# A two-helix minibinder against an HxlR family regulator

The surface this binder covers is a largely helical, hydrophobic strip on a bacterial HxlR family transcriptional regulator. Leucines, a proline and a tryptophan line it, with polar residues along its edges.

Target sequence: MACPTRELLDRVGSKWTVMIVLLLADLGERRFGELRRRMPGVSQKMLTQTLRQLQDDGLVSRRVEPSSPPAVHYELTRLGGTLVGPLRALKQWAEDNMTQVKAAGGSA

Starting binder: SSESVPYIMNLLGVAQPDLEEELRRELREVGASSEQSRAVIRQFRRIVQDFREFVRNYLKSLEDSQ

In silico complex, binder last:
């Protein structure tokens, strides 16, 4: 069954997971709005769903700051942190090899 | 170009086991349970699958534009 829309949706879901993990690794604990502003194109619904999934899997923790009004923060758990190194390595590998492909294609 | 695409995709297939080994090492270091480890590895594999698709499509577009 060929379903391009389904494949696209799957890629979008994983994209937001990767962005959240790496943003929290780079910036530390962040409010929902701060994450959304740094993720162009993500809808509020998608960000909420992705954060809930990450929280349910124990990869992200949610903290309510007792302020007026209360502020909700997200950060990586220790378990979520295990993904940072492998994801950075995967991203670096892709960037290195994409540069080599562009160079080889141009010389061919 | 056509040689580069199969080569790059093959390298990703070779790299994934090494990345998964690194992930398993990290999981042991933080004391993850078997259930936690399986969930994290499954999530990583899903991400790698999407990454493969993105790279394939990107390389294809380069070939079509050149």
């Amino acid at each position: 069954m060929a379903c391009p829309t389904r494949e696209l949706l799957d890629r979008v879901g994983s994209k937001w997971t990767v962005m959240i993990v790496l943003l929290l690794a780079d910036l530390g604990e962040r409010r929902f709005g701060e994450l959304r502003r740094r993720m162009p194109g993500v809808s509020q619904k998608m960000l909420t769903q992705t954060l809930r999934q990450l929280q349910d899997d124990g990869l992200v923790s949610r903290r309510v700051e007792p302020s007026s009004p209360p502020a909700v923060h997200y950060e990586l758990t220790r378990l979520g942190g295990t993904l940072v190194g492998p994801l950075r390595a995967l991203k670096q590998w892709a960037e290195d090899n994409m540069t080599q492909v562009k160079a080889a294609g141009g010389s061919a | 170009s056509s040689e580069s695409v199969p080569y790059i995709m093959n390298l990703l297939g070779v790299a994934q086991p090494d990345l998964e080994e690194e992930l398993r090492r990290e999981l042991r270091e933080v004391g993850a349970s078997s259930e936690q480890s399986r969930a994290v590895i499954r999530q990583f594999r899903r991400i790698v699958q999407d990454f493969r698709e993105f790279v394939r499509n990107y390389l294809k577009s380069l070939e079509d534009s050149q």

The binder's first helix runs along target residues T82, P86, L90 and W93. Its second covers L79, L83, L87, A94 and M98, and also reaches S14 and V18.

Every structure and outcome here comes from computation, and none from a binding measurement. Each trial makes several substitutions in the parent, the best design so far.

## Trial 1: V40F, R46L, D50Q

Together, V40F, R46L and D50Q rank far lower than the parent. The variant has no reliable pose, so only the old contacts can guide us. Binder V40 sits against target L79 and L83, where a phenyl ring may not fit. D50 hydrogen bonds to target S14, which R46 only grazes, and the longer glutamine could misplace that bond. The starting design remains the parent.

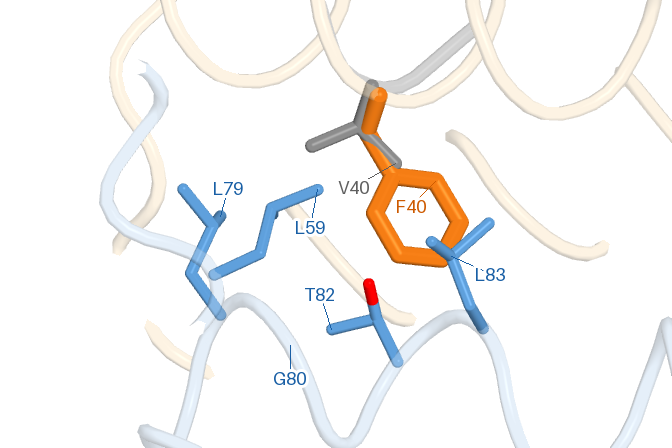
V40F laid onto the parent's pose near target L59, L79 and L83, with the old side chain gray, the new one orange and target residues blue. These views use one predicted model apiece and draw its polar contacts as dashes; the text follows the consensus of the predictions, so the two can differ.

## Trial 2: L12V, E22K, L27Y

L12V, E22K and L27Y are predicted to be severely damaging. In the parent, these positions meet target W93, P86 and T82, respectively. Valine shortens the reach toward the tryptophan, lysine reverses a charge, and tyrosine adds bulk. Any of them could matter, and the model is too uncertain of the new arrangement to say which.

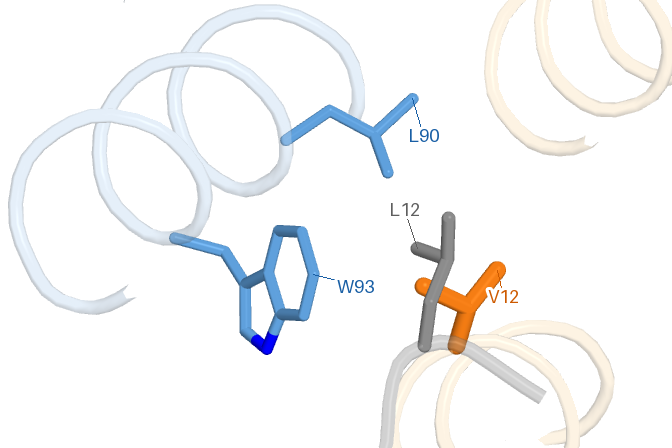
L12V beside target L90 and W93.

## Trial 3: S4V, L19Q, V40I

A much lower ranking follows S4V, L19Q and V40I, again without a dependable pose. Binder S4 hardly reaches target A104. L19, however, rests on target L90, so glutamine brings a polar amide to a greasy contact. Isoleucine adds just one carbon beside L79 and L83, though even that might crowd a snug site.

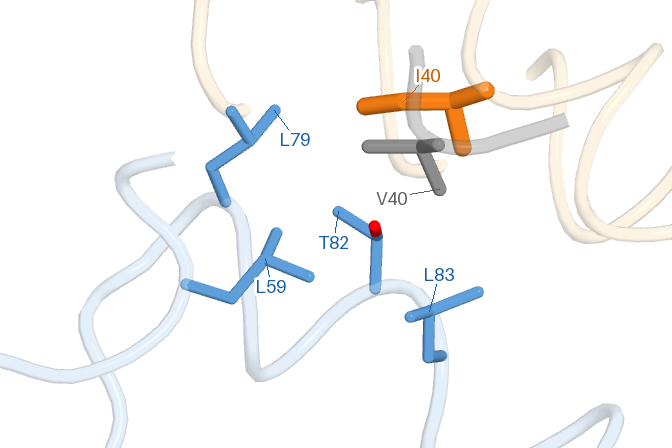
V40I among target L59, L79, T82 and L83.

## Trial 4: I8K, E26D, F44N, Y58F

The set I8K, E26D, F44N and Y58F is predicted to impair binding greatly, and the binder cannot be placed with confidence. F44N is a natural suspect, since it swaps a ring lying across target L83, P86 and L87 for a small amide. But I8K also adds charge by N97 and V101, E26D shortens a contact with T82, and Y58F removes a hydroxyl near M98.

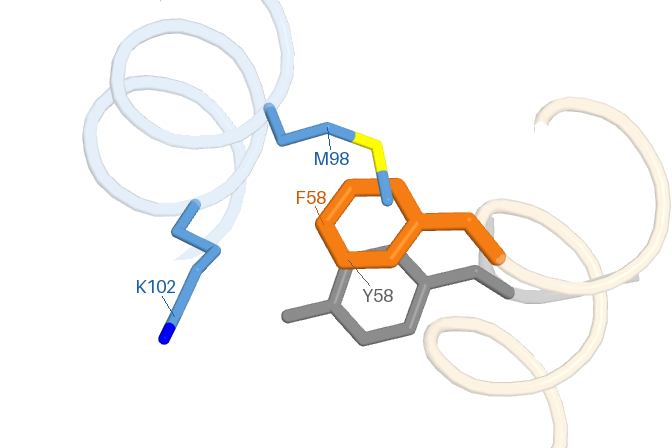
Y58F laid onto the parent's pose beside target M98 and K102.

## Trial 5: I8W, E22Q, I47S

With I8W, E22Q and I47S, the design ranks far lower. Some contacts look promising: binder W8 adds target W93 and M98 to its neighbors, Q22 keeps P86, and R46 gains a salt bridge to target D10. Yet where I47 fitted against S14, V18 and L87, serine makes only glancing contact. Losing that hydrophobic bulk plausibly outweighs the gains.

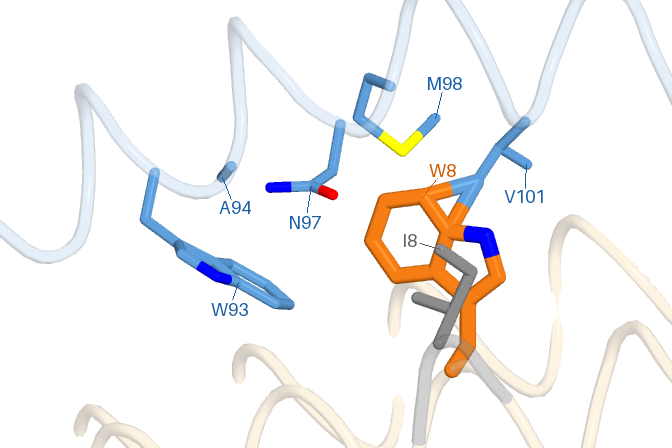
I8W beside target W93, N97, M98 and V101.

## Trial 6: Q43L, D50N, E53R

Q43L, D50N and E53R are predicted to be beneficial. Position 43 trades faint contacts with target T17, L54 and D57 for faint ones with L59 and L83, which suit a leucine. N50 keeps the hydrogen bond to S14, R53 has no consistent partner, and binder F51 picks up W93. Removing two negative charges in the vicinity of target D10 might help, though no substitution is tested alone. All three pass into the new parent.

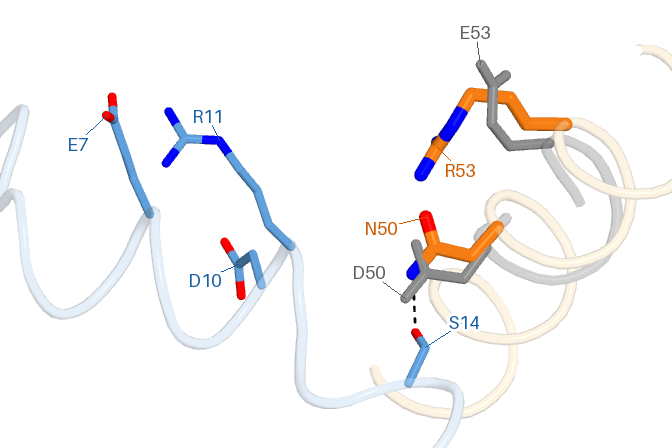
D50N and E53R with target E7, D10, R11 and S14.

## Trial 7: L23N, F44Y, N50Q

Combining L23N, F44Y and N50Q is predicted to be highly deleterious, and no trustworthy pose emerges. In the parent, L23 and F44 both cover target L83 and P86, so the variant brings two polar groups to one hydrophobic patch. Glutamine at 50 appears in a second steep drop, perhaps because it is too long for S14, but both times it has suspect company.

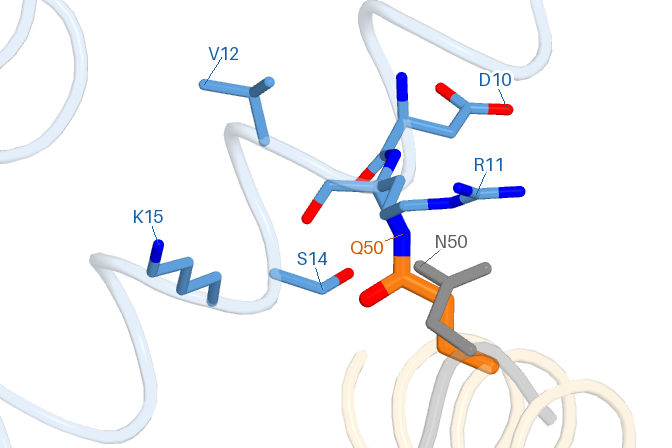
N50Q near target D10, R11, S14 and K15.

## Trial 8: A15L, Q36E

The pair A15L and Q36E ranks higher. Alanine only brushed target W93, whereas leucine is long enough to settle against its ring, and binder V55 now meets W93 too. E36 keeps the contact glutamine made with L79. Its charge may suit nearby target R78, although no salt bridge is seen. Fuller coverage of the tryptophan is a reasonable explanation, and both substitutions carry forward.

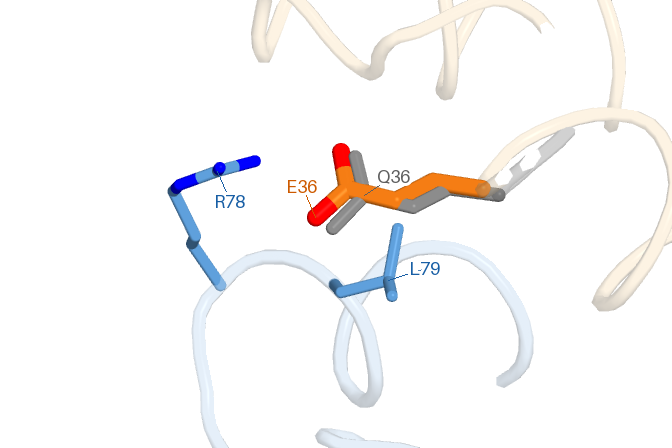
Q36E beside target R78 and L79.

## Trial 9: L11F, L12R, L15Y

L11F, L12R and L15Y are predicted to destabilize the complex. Binder Y15 still meets target W93, but R12 gives up leucine's contact with that ring, and F11 loses even the light touch L11 had on W93 and N97. The pose shifts: I47 gains S14 and V55 gains A94, while F51 leaves W93. Larger side chains here seem to cover the tryptophan less well.

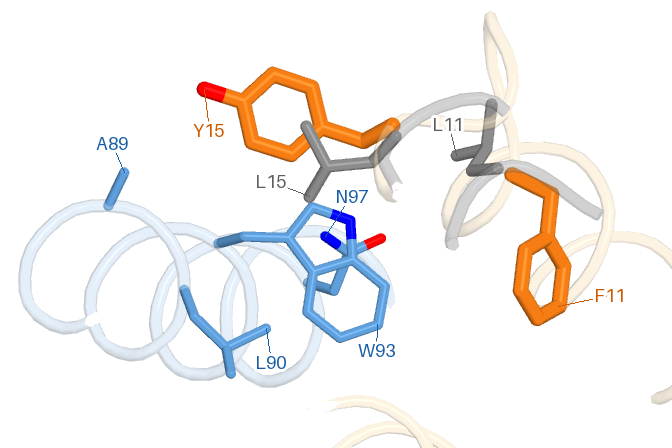
L11F and L15Y with target A89, L90, W93 and N97.

## Trial 10: I8V, L43V

Two trims, I8V and L43V, are predicted to be neutral. Binder V8 keeps target W93 but loses V101, while V43 makes firmer contact with L59 than leucine did. The effects may cancel, or both may be small. The parent stays unchanged.

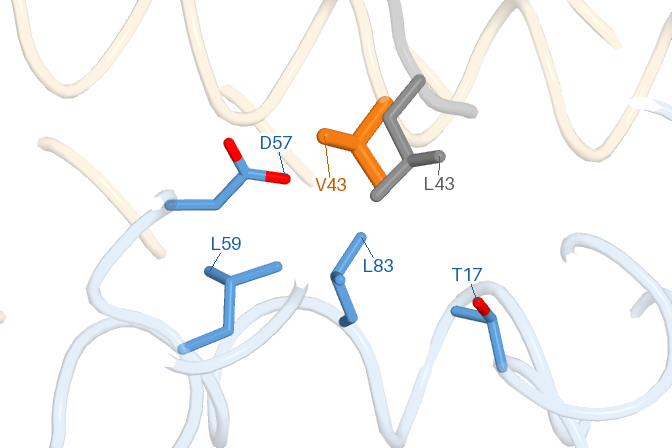
L43V among target T17, D57, L59 and L83.

## Trial 11: E22A, L43V

Paired with E22A, L43V again ranks about level with the parent. V43 meets target L59 as before, alanine drops the glutamate's contact with P86, and binder V55 slips off W93. Neither lost contact appears essential, and position 43 seems to accept either aliphatic residue. Neither substitution is kept.

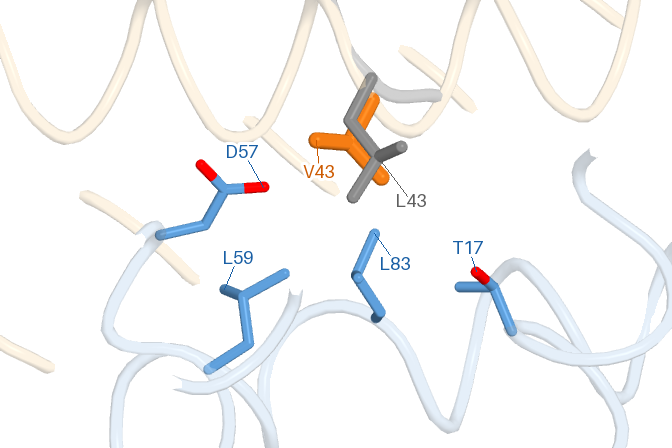
L43V with target T17, D57, L59 and L83.

## Trial 12: L12R, E36D, F51L

The variant carrying L12R, E36D and F51L ranks lower. Arginine at 12 once more fails to engage target W93. L51 holds L90 and A94 but also lets go of the tryptophan. D36 retains L79, and binder V48 gains L90. The two losses at W93 offer the simplest reading, though their shares cannot be separated.

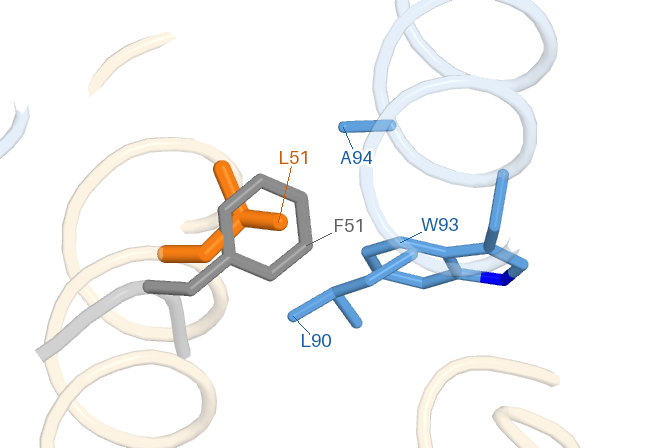
F51L beside target L90, W93 and A94.

## Trial 13: L11I, E26P, F44M

L11I, E26P and F44M are predicted to destabilize the complex sharply. Binder I11 gains a firmer contact with target W93, but M44 covers only P86 and L87, leaving L83. P26 still meets T82, yet proline lacks the backbone NH a helix needs and may distort the first helix. Binder E22 also loses P86, and V55 loses W93.

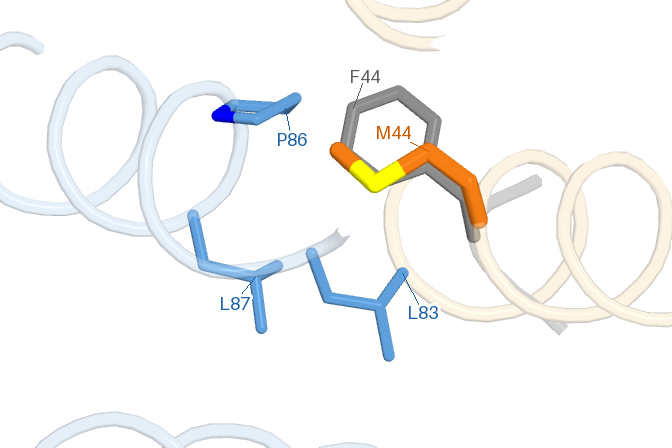
F44M against target L83, P86 and L87.

## Trial 14: L11S, V30I, A39T, V55M

Together, L11S, V30I, A39T and V55M are predicted to improve binding. Serine turns a marginal contact into a hydrogen bond with target W93. I30 extends from T82 to R78 and L79, and T39 reaches D57, where alanine had no steady partner. The longer, flexible M55 adds A94 to W93 and M98.

Elsewhere, binder I8 gains N97 and L19 gains A89, while F51 loses W93. Several modest gains may be adding up, and all four substitutions enter the parent.

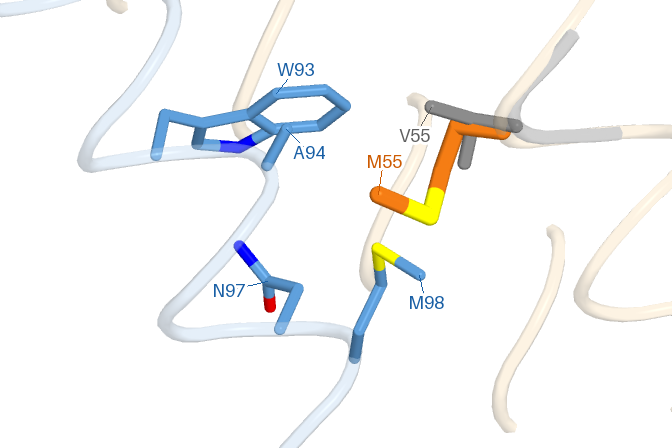
V55M beside target W93, A94, N97 and M98.

## Trial 15: I8T, E26D, F51Y, M55L

I8T, E26D, F51Y and M55L are predicted to be deleterious. Binder T8 keeps target W93 but loses N97, and L55 loses A94. D26 and Y51 retain their predecessors' partners, though tyrosine brings a hydroxyl to the nonpolar L90 and A94. Binder Y58 gains V101. Thinner coverage around W93 may explain the decline.

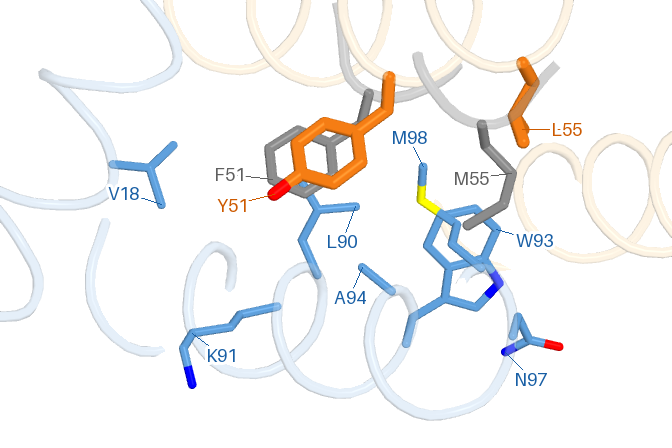
F51Y and M55L with target L90, W93, A94 and M98.

## Trial 16: I8T, L12Y, N50S, M55L

With I8T, L12Y, N50S and M55L, the ranking is lower than the parent's. Binder T8 has no lasting contact, Y12 leaves target W93 for Q100, and S11 loses its hydrogen bond. L55 keeps W93 but exchanges A94 and M98 for N97. The shorter S50 bonds to the backbone of target G13 instead of S14. Binder V48 gains L90 as L19 loses P86. A looser hold on W93 is again a plausible cause.

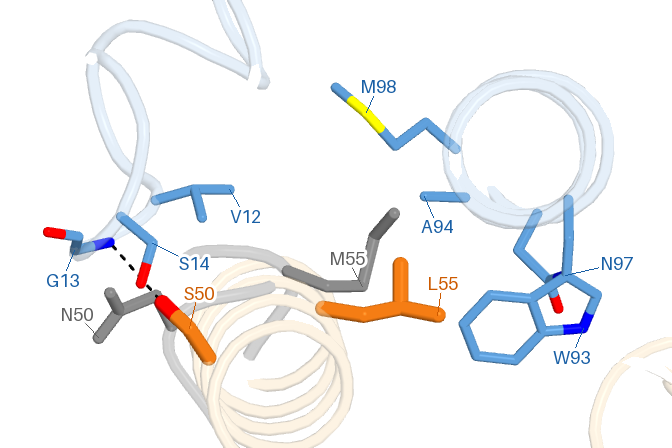
M55L and N50S with target G13, S14, W93, A94 and M98.

## The best design and what the target favors

The design from trial 14 is the best overall. It ranks far higher than the start, with a confidently predicted interface, and carries L11S, A15L, V30I, Q36E, A39T, Q43L, D50N, E53R and V55M.

Final binder: SSESVPYIMNSLGVLQPDLEEELRRELREIGASSEESRTVIRLFRRIVQNFRRFMRNYLKSLEDSQ

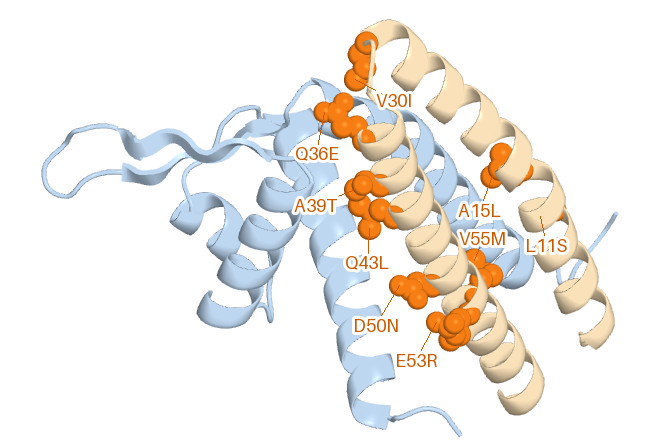
The final complex, with the target pale blue, the binder pale orange and side chains that differ from the start as orange spheres.

Because substitutions came in groups, these preferences are inferences. The predictions favor surrounding target W93 with aliphatic side chains at binder positions 8, 12 and 15, methionine at 55 and a hydrogen-bonding serine at 11. They also favor a hydrophobic center, with L19, L23, V40, F44, I47 and F51 covering the target from L79 to A94, and I47 reaching V18. At the edges, the best design uses isoleucine at 30 against R78, L79 and T82, threonine at 39 against D57, and asparagine at 50 to bond with S14. Positions 22 and 43 appear more forgiving.

The predictions argue against polar replacements in that center, extra bulk at 40, proline at 26, glutamine at 50, and replacing L12 with arginine or tyrosine. They favor adding contacts around W93 and the edges while keeping the hydrophobic center intact.